Designing a minibinder against a Micromonosporaceae chorismate mutase

The target was a chorismate mutase from Micromonosporaceae, possibly a single domain of the full protein. The site lay across helical segments and the loops beside them, and the binder was a helical miniprotein of 73 residues.

Target sequence: MTTGVTALPPEKFAPDPAGGPCDPLDDLLITLLIDRTLRARDHHAARCEAGLPARKMAWEYAMVKRYAARLGPNGAEIARAVLALAHSGESLPPAA

Starting binder sequence: PSERELRDILTFMAEVAEEEVRERPSPANEELLRAFRRVLSGGGNVLDSVPELMREMERLNPEFLEHFREILA

Predicted complex (target, then binder):
Amino acid sequence: MTTGVTALPPEKFAPDPAGGPCDPLDDLLITLLIDRTLRARDHHAARCEAGLPARKMAWEYAMVKRYAARLGPNGAEIARAVLALAHSGESLPPAA
Amino acid sequence: PSERELRDILTFMAEVAEEEVRERPSPANEELLRAFRRVLSGGGNVLDSVPELMREMERLNPEFLEHFREILA
Repeated sequence: MTTGVTALPPEKFAPDPAGGPCDPLDDLLITLLIDRTLRARDHHAARCEAGLPARKMAWEYAMVKRYAARLGPNGAEIARAVLALAHSGESLPPAA
Repeated sequence: PSERELRDILTFMAEVAEEEVRERPSPANEELLRAFRRVLSGGGNVLDSVPELMREMERLNPEFLEHFREILA
């Protein structure tokens, strides 16, 4: 019975769906990031108009600490990226 | 603040200095970033380097010094 070994199928690997199971959550996260970015940029502009530096690093550092406390060290990296997005100066792509 | 907390603050400010170099390249911004990196890459206690780093901030970008003081307050 030398033919039977190759006839057994290997463990099947089902193709993944076209979208991932977290896609709806990622859509929400992206929406919140856009809203936060626009709000932060409005606040930076308001601070400049009042004669203050655009950013208030004490608040930004507190945010980084809060992210790290809730999410661990990767949370600090996420917070810094969120802050960088707000400060980049580049227009956000138009909403799809 | 503890030496660890001070490192965390300076690490955050170094990230801001990197952003400044990307957005507004200049010799002063580059020099300030190098100053932060020198302190953070050193093997010793960062407290020993803080006074010189504060003088560099005042010389190269006084807003950085003001931010640093505000964070520590």

The binder started with its helices 1 and 4 against the site, packing around target Met57 and Tyr61, with salt bridges to target Arg55, Lys56 and Lys65. All structures were computed, and the binding effects estimated from them have not been tested by experiment. Mutations always refer to the binder, and each trial was made from and compared with the best design so far, called the working design.

Trial 1. E5W/E63F put aromatics in place of Glu5, which formed a salt bridge with target Lys65, and Glu63, which lay against target Pro53. Predicted affinity fell. The variant had no reliable bound pose, so its contacts could not be read. Tryptophan cannot supply the charge that paired with the lysine, though either bulky ring might have been at fault.

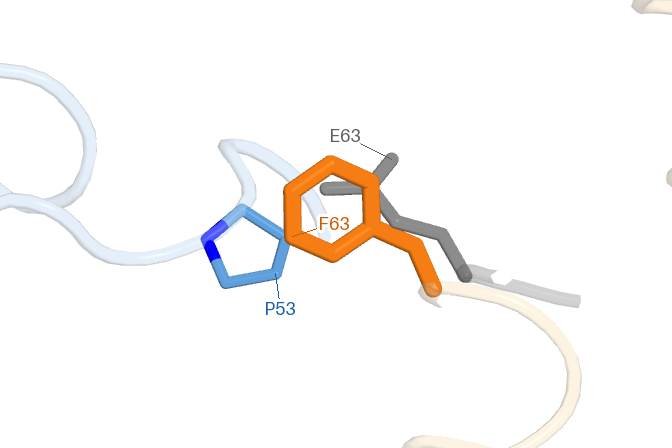
E63F is shown beside target Pro53, with the old side chain in gray, the new one in orange and target residues in blue. Only one of the repeated predictions is pictured each time, with dashes for its possible hydrogen bonds; the description keeps to bonds found in a majority of the models.

Trial 2. F12Y/M13S/V16E changed the middle of helix 1. Phe12 sat among target Met57, Glu60, Tyr61 and Val64, Met13 touched target Met57, and Val16 touched both that methionine and target Arg55. The combination was predicted to impair binding, and the model could not place the binder with confidence. Making this much of a nonpolar face polar at once may have undermined the packing around the methionine.

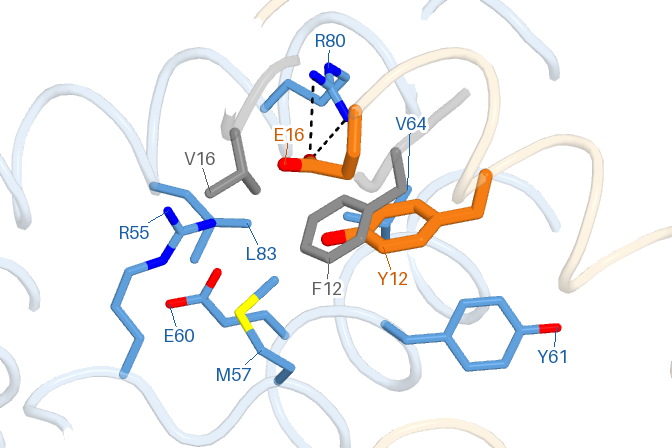
F12Y and V16E are shown with target Arg55, Met57, Glu60, Tyr61 and Val64.

Trial 3. E18R/E23R/I71A altered Glu18, which had no steady target contact, Glu23, which grazed target Ser88, and Ile71, which rested on target Met57, Ala58 and Tyr61. These mutations were predicted to weaken binding, with no dependable pose. Alanine probably could not fill the isoleucine's space, and the added positive charge may also have been unwelcome near a site rich in arginine and lysine.

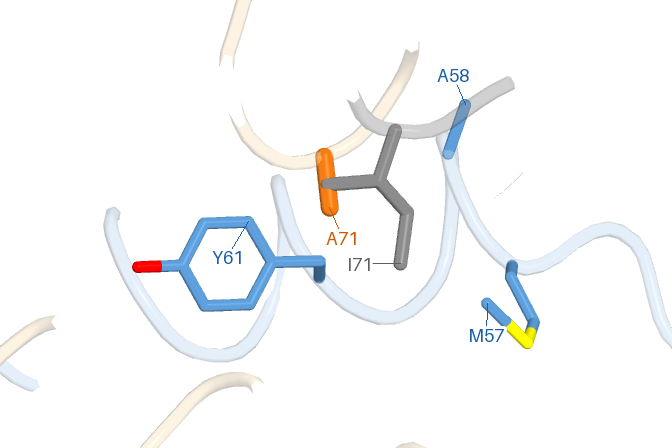
I71A is shown with target Met57, Ala58 and Tyr61.

Trial 4. E15F/E19F/H67Q replaced Glu15, which lay against target Arg80, Glu19, which formed a salt bridge with target Arg55, and His67, which touched target Met57. Predicted affinity rose sharply, and this variant became the working design. Phe15 packed on target Arg80 and Leu83, and Phe19 on target Ala84 and His87. Gln67 kept the methionine contact and added hydrogen bonds to the backbone of target Arg55 and Met57. A wider nonpolar interface and an amide matched to the backbone probably outweighed the lost salt bridge, but their shares could not be separated.

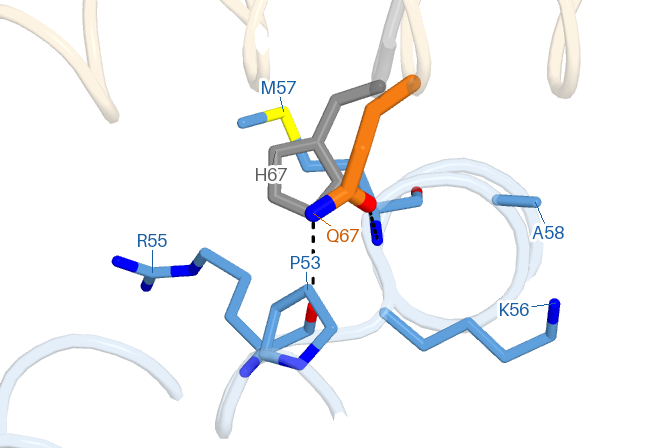
H67Q is shown with target Pro53, Arg55, Lys56, Met57 and Ala58.

Trial 5. F15E/Q67W restored glutamate where Phe15 met target Arg80 and Leu83, and put tryptophan where Gln67 bonded to the target backbone. The pair was predicted to be very damaging. Glu15 formed a salt bridge with the arginine but did not reach the leucine, while Trp67 touched target Met57 without the hydrogen bonds. Binder Met13, Val16 and Glu63 also lost contact with target Met57, Arg55 and Pro53, respectively. Apparently neither the new salt bridge nor the retained Phe19 could make up for these losses.

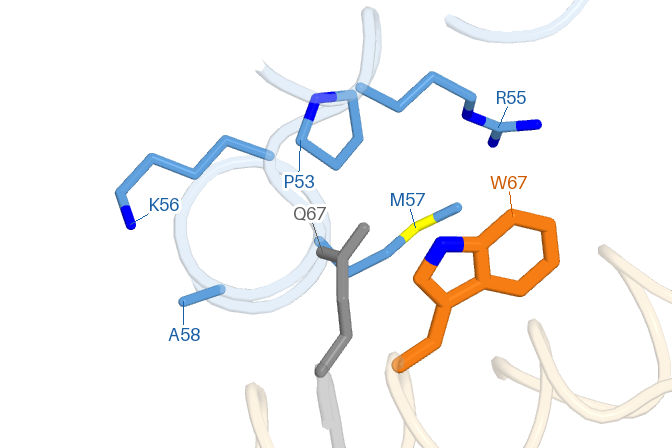
Q67W is shown with target residues Pro53 and Arg55 through Ala58.

Trial 6. E5L/I9W/F64L changed Glu5, the partner of target Lys65, along with Ile9 on target Tyr61 and Phe64 on target Met57. Predicted affinity fell steeply, and no convincing pose emerged. All the replacements were hydrophobic, which suggested that hydrophobicity alone was insufficient. Crowding at position 9, a gap at 64 and the missing charge at 5 were all plausible causes.

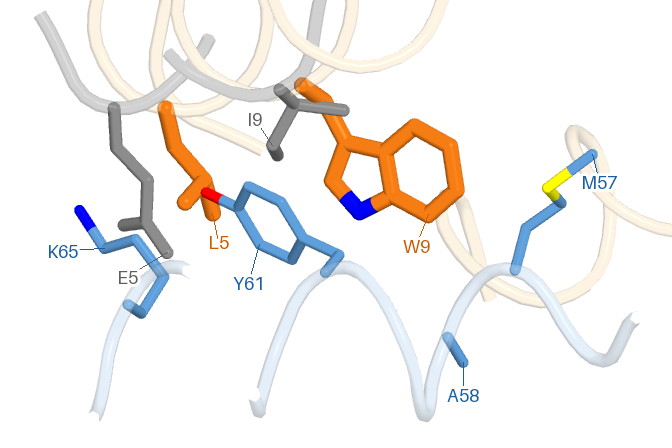
I9W and E5L are shown with target Met57, Ala58, Tyr61 and Lys65.

Trial 7. F12L/Q67L substituted leucine for Phe12, in its niche beside target Met57 and Tyr61, and for Gln67, at the backbone of target Arg55 and Met57. This was predicted to weaken binding greatly, leaving the binder's placement uncertain. Leucine has neither a broad aromatic face nor a side chain that can hydrogen-bond, so both positions probably lost something useful.

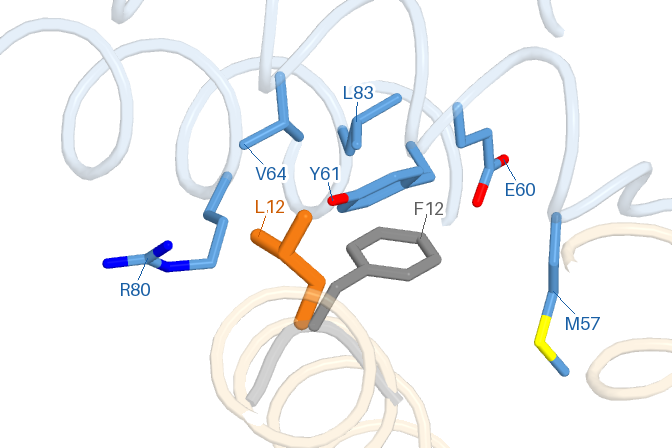
F12L is shown near target Met57, Glu60, Tyr61 and Val64, with the variant laid onto the earlier design's pose.

Trial 8. F12Y/V16L/F19V added a hydroxyl to Phe12 near target Glu60 and Tyr61, enlarged Val16 beside target Arg55 and Met57, and shortened Phe19 over target Ala84 and His87. The set was predicted to impair binding severely. With no trustworthy pose, the cause remained open. Leucine may have crowded position 16, or valine may have covered too little of the target at 19.

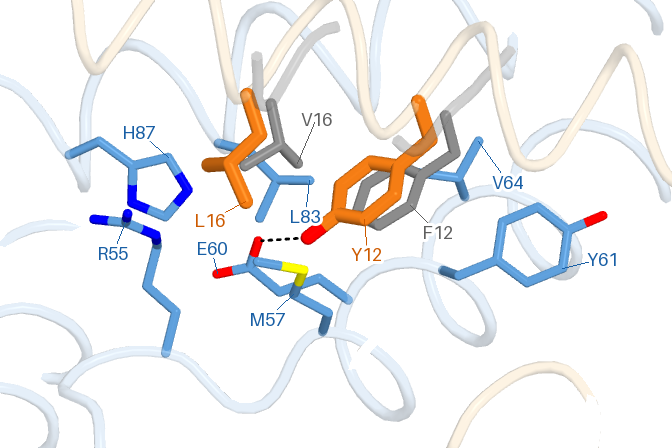
F12Y and V16L are shown with target Arg55, Met57, Glu60, Tyr61 and Val64.

Trial 9. E5D/F15R/Q67E shortened Glu5, which paired with target Lys65, and put charges in place of Phe15, on target Arg80 and Leu83, and Gln67, at the target backbone. Predicted affinity fell a long way. Asp5 lost the salt bridge and only brushed target Tyr61, and Arg15 made no steady contact. Glu67 formed salt bridges with target Arg47 and Lys56 and hydrogen bonds to the backbone of target Met57 and Ala58.

The binder shifted as well: its Phe12 traded target Val64 for Leu83, its Phe19 traded target Ala84 for Arg55, and its Ile71 left target Met57. The new polar contacts, including a hydrogen bond from binder Asp8 to target Tyr61, apparently did not repay the disturbed packing.

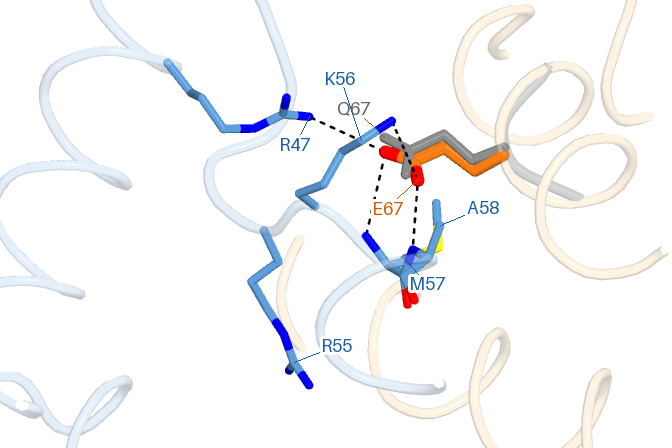
Q67E is shown with target Arg47, Arg55, Lys56, Met57 and Ala58, with the old binder laid onto the new pose.

Trial 10. V16N/F19Q/V46P placed amides at Val16, which touched target Arg55 and Met57, and Phe19, which touched target Ala84 and His87. It also put proline at Val46 in helix 3, which had no steady target contact. The mutations were predicted to be damaging. Asn16 hydrogen-bonded to the arginine and stayed on the methionine, while Gln19 kept only the alanine contact. Reduced nonpolar coverage was a likely cost, although the proline may have affected the binder's own fold.

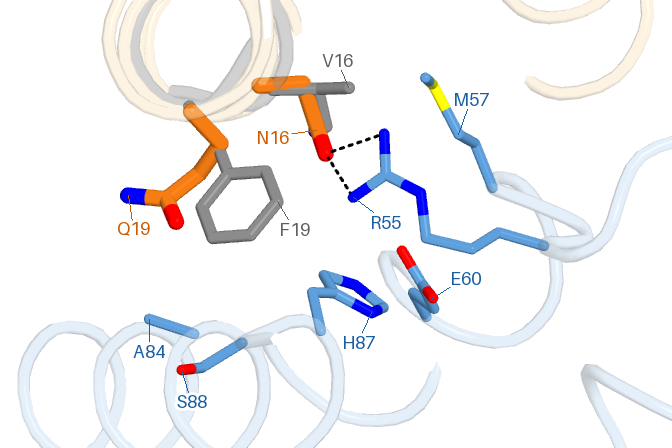
V16N and F19Q are shown with target Arg55, Met57, Ala84 and His87.

Trial 11. F19E/Q67E made acids of Phe19, on target Ala84 and His87, and Gln67, at the backbone of target Arg55 and Met57. Binding was predicted to weaken. Glu19 regained the salt bridge to the arginine and both touched and hydrogen-bonded to the alanine, but missed the histidine. Glu67 packed on target Lys56 and Met57 and bonded to the backbone of target Met57 and Ala58, while binder Met13 lost its methionine contact. Unlike glutamine, a carboxylate cannot donate a hydrogen bond, which may explain why the link to the Arg55 backbone disappeared.

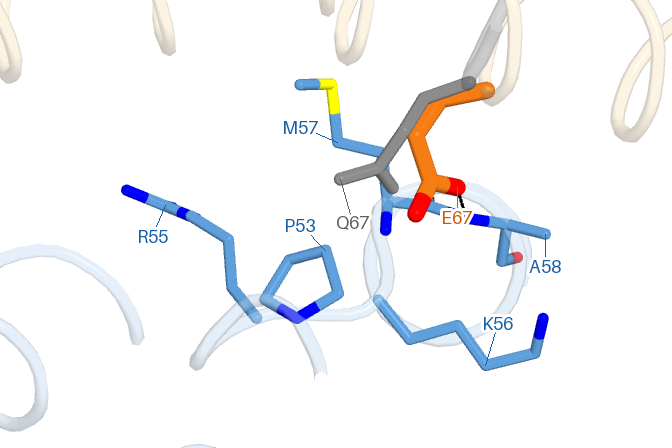
Q67E is shown with target Pro53, Arg55, Lys56, Met57 and Ala58.

Trial 12. F15R/F19E/Q67D put charged residues in place of the phenylalanines covering target Arg80, Leu83, Ala84 and His87 and the glutamine bonded to the target backbone. A large fall in predicted affinity followed. Arg15 found no steady partner, Glu19 made only a salt bridge with target Arg55, and Asp67 touched target Met57 without hydrogen bonds. The aromatic packing was gone, and aspartate was probably too short to reach the backbone.

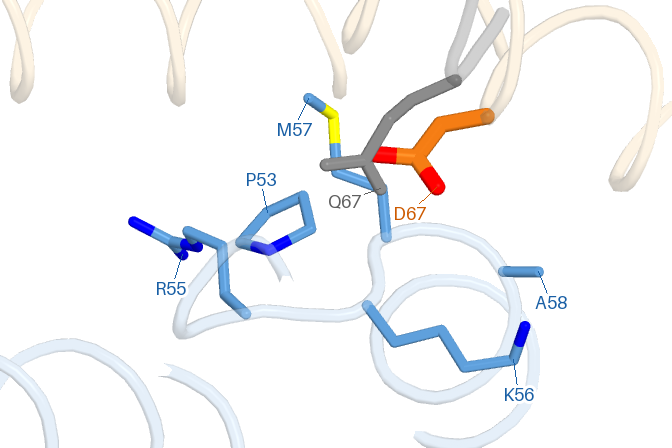
Q67D is shown with target residues Pro53 and Arg55 through Ala58.

Trial 13. F15R/E63G changed Phe15, on target Arg80 and Leu83, and removed the side chain of Glu63, on target Pro53. The pair was predicted to impair binding markedly. Arg15 formed a salt bridge with target Glu77, but lay against the like-charged Arg80 and missed the leucine. Gly63 had no steady contact. Every variant with arginine at 15 had lacked the leucine contact, so lost packing was a more consistent explanation than repulsion alone.

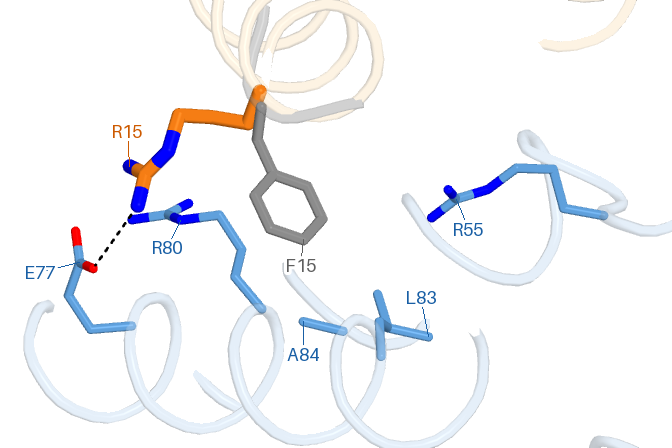
F15R is shown with target Glu77, Arg80, Leu83 and Ala84.

Trial 14. D8T/E63G paired the same removal of Glu63 from target Pro53 with a mutation of Asp8, which touched target Tyr61 in the working design. Predicted affinity fell. Thr8 still packed on the tyrosine, while Gly63 again offered no contact and may have loosened helix 4. The decline was smaller than in trial 13, which suggested that F15R had added a substantial cost there.

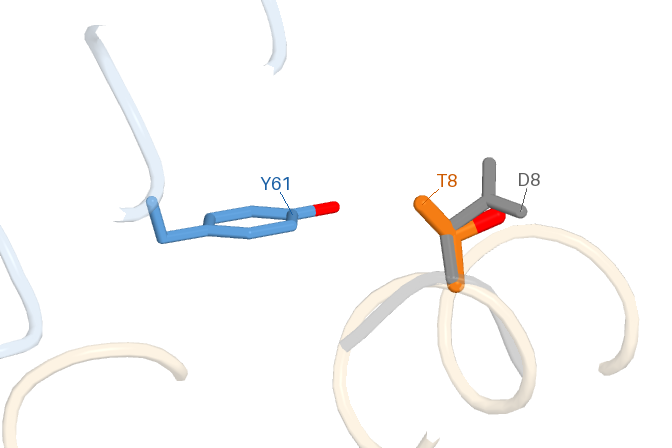
D8T is shown beside target Tyr61.

Trial 15. I9A/F12L/F19L trimmed Ile9 on target Tyr61, Phe12 among target Met57, Glu60, Tyr61 and Val64, and Phe19 on target Ala84 and His87. Together they were predicted to be highly damaging. Ala9 and Leu19 kept their partners, but Leu12 no longer reached the methionine or valine, and binder Phe15 lost target Leu83. The smaller side chains probably filled the interface less completely, even where contacts survived.

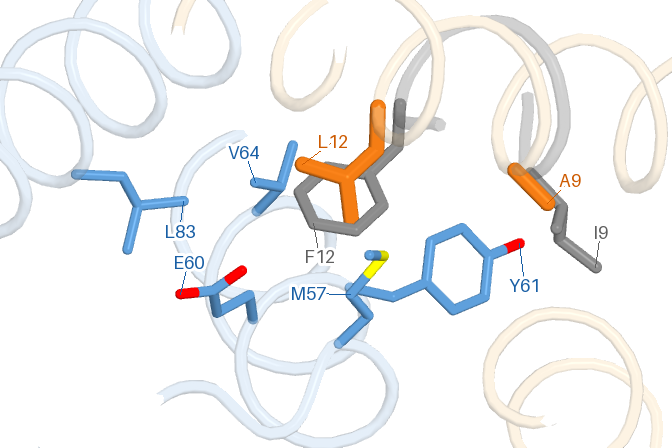
F12L and I9A are shown with target Met57, Glu60, Tyr61 and Val64.

Trial 16. F15L/E63W/I71M exchanged Phe15 on target Arg80 and Leu83, Glu63 on target Pro53, and Ile71 on target Met57, Ala58 and Tyr61. Binding was predicted to weaken considerably, and the model settled on no reliable arrangement. As in trial 1, a large aromatic at 63 accompanied an uncertain pose. Losing the ring at 15 or the compact, branched shape at 71 could also have contributed.

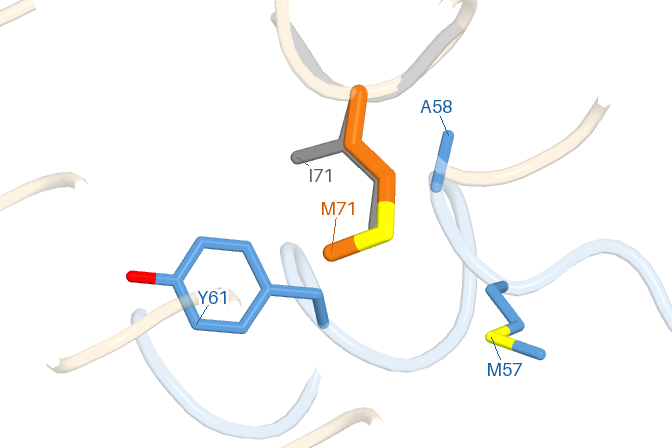
I71M is shown with target Met57, Ala58 and Tyr61.

Trial 17. D8N/F12Y neutralized Asp8 beside target Tyr61 and added a hydroxyl to Phe12 among target Met57, Glu60, Tyr61 and Val64. The pair was predicted to improve binding and was carried forward as the working design. Asn8 stayed on the target tyrosine, and Tyr12 hydrogen-bonded to the glutamate while keeping its packing except against the valine. Binder Glu5 gained packing and a hydrogen bond with target Tyr61, though binder Val16 lost target Met57.

Tyrosine probably suited this niche because it kept the ring and gave the neighboring carboxylate a donor, but D8N may have shared the credit. The declines in trials 2 and 8 therefore likely reflected the mutations that accompanied F12Y, or their combination with it.

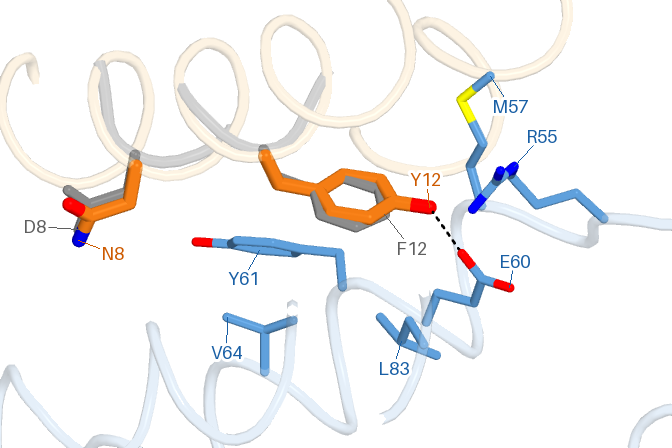
F12Y and D8N are shown with target Met57, Glu60, Tyr61 and Val64.

Trial 18. F64Y/I71K added a hydroxyl to Phe64, on target Met57, and a charge in place of Ile71, on target Met57, Ala58 and Tyr61. Predicted affinity dropped sharply, and no credible pose was found. Polar groups were probably costly to bury around the methionine, and the new lysine may have been repelled by target Lys56.

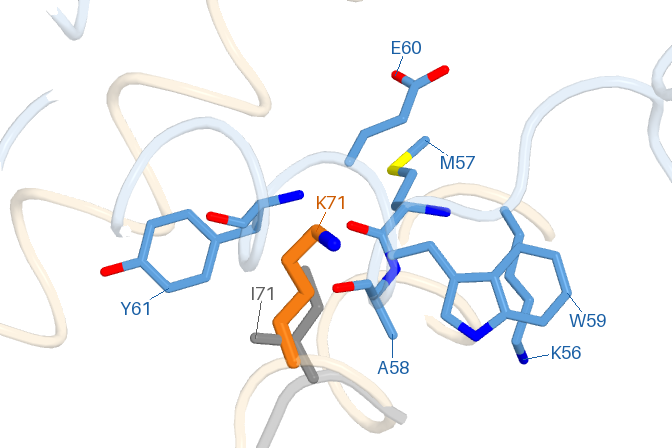
I71K is shown with target Lys56, Met57, Ala58 and Tyr61, with the variant laid onto the earlier design's pose.

The best design overall came from trial 17 and carried D8N/F12Y/E15F/E19F/H67Q. Its interface was modeled with confidence, and its predicted binding was much stronger than that of the starting design.

Final binder sequence: PSERELRNILTYMAFVAEFEVRERPSPANEELLRAFRRVLSGGGNVLDSVPELMREMERLNPEFLEQFREILA

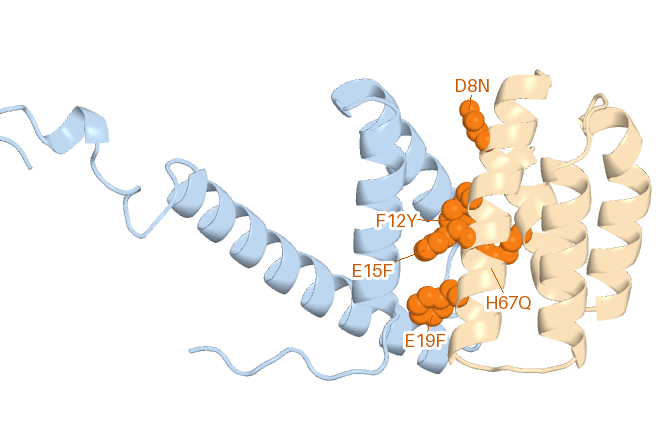
The final complex is shown with the target in pale blue, the binder in pale orange and the side chains that differ from the start as orange spheres.

The predictions favored close packing around target Met57 and Tyr61, supplied by binder Ile9, Met13, Phe64 and Ile71 and an aromatic ring at 12, best as tyrosine bonded to target Glu60 with Asn8 nearby. They also favored phenylalanines at binder positions 15 and 19 to cover target Arg80, Leu83, Ala84 and His87, and glutamine at 67 to bond with the backbone of target Arg55 and Met57. Around these, the best design kept binder Val16 on target Arg55 and Glu63 on target Pro53, with binder Glu5 and Glu70 paired with target Lys65 and Lys56.

The predictions argued against smaller or charged residues at the binder's aromatic positions, acidic or hydrophobic replacements for Gln67, glycine or large rings at 63, and disturbance of Ile71. Because every trial combined mutations, these preferences remained inferences. Most consistently, new salt bridges did not compensate in the models for lost nonpolar packing.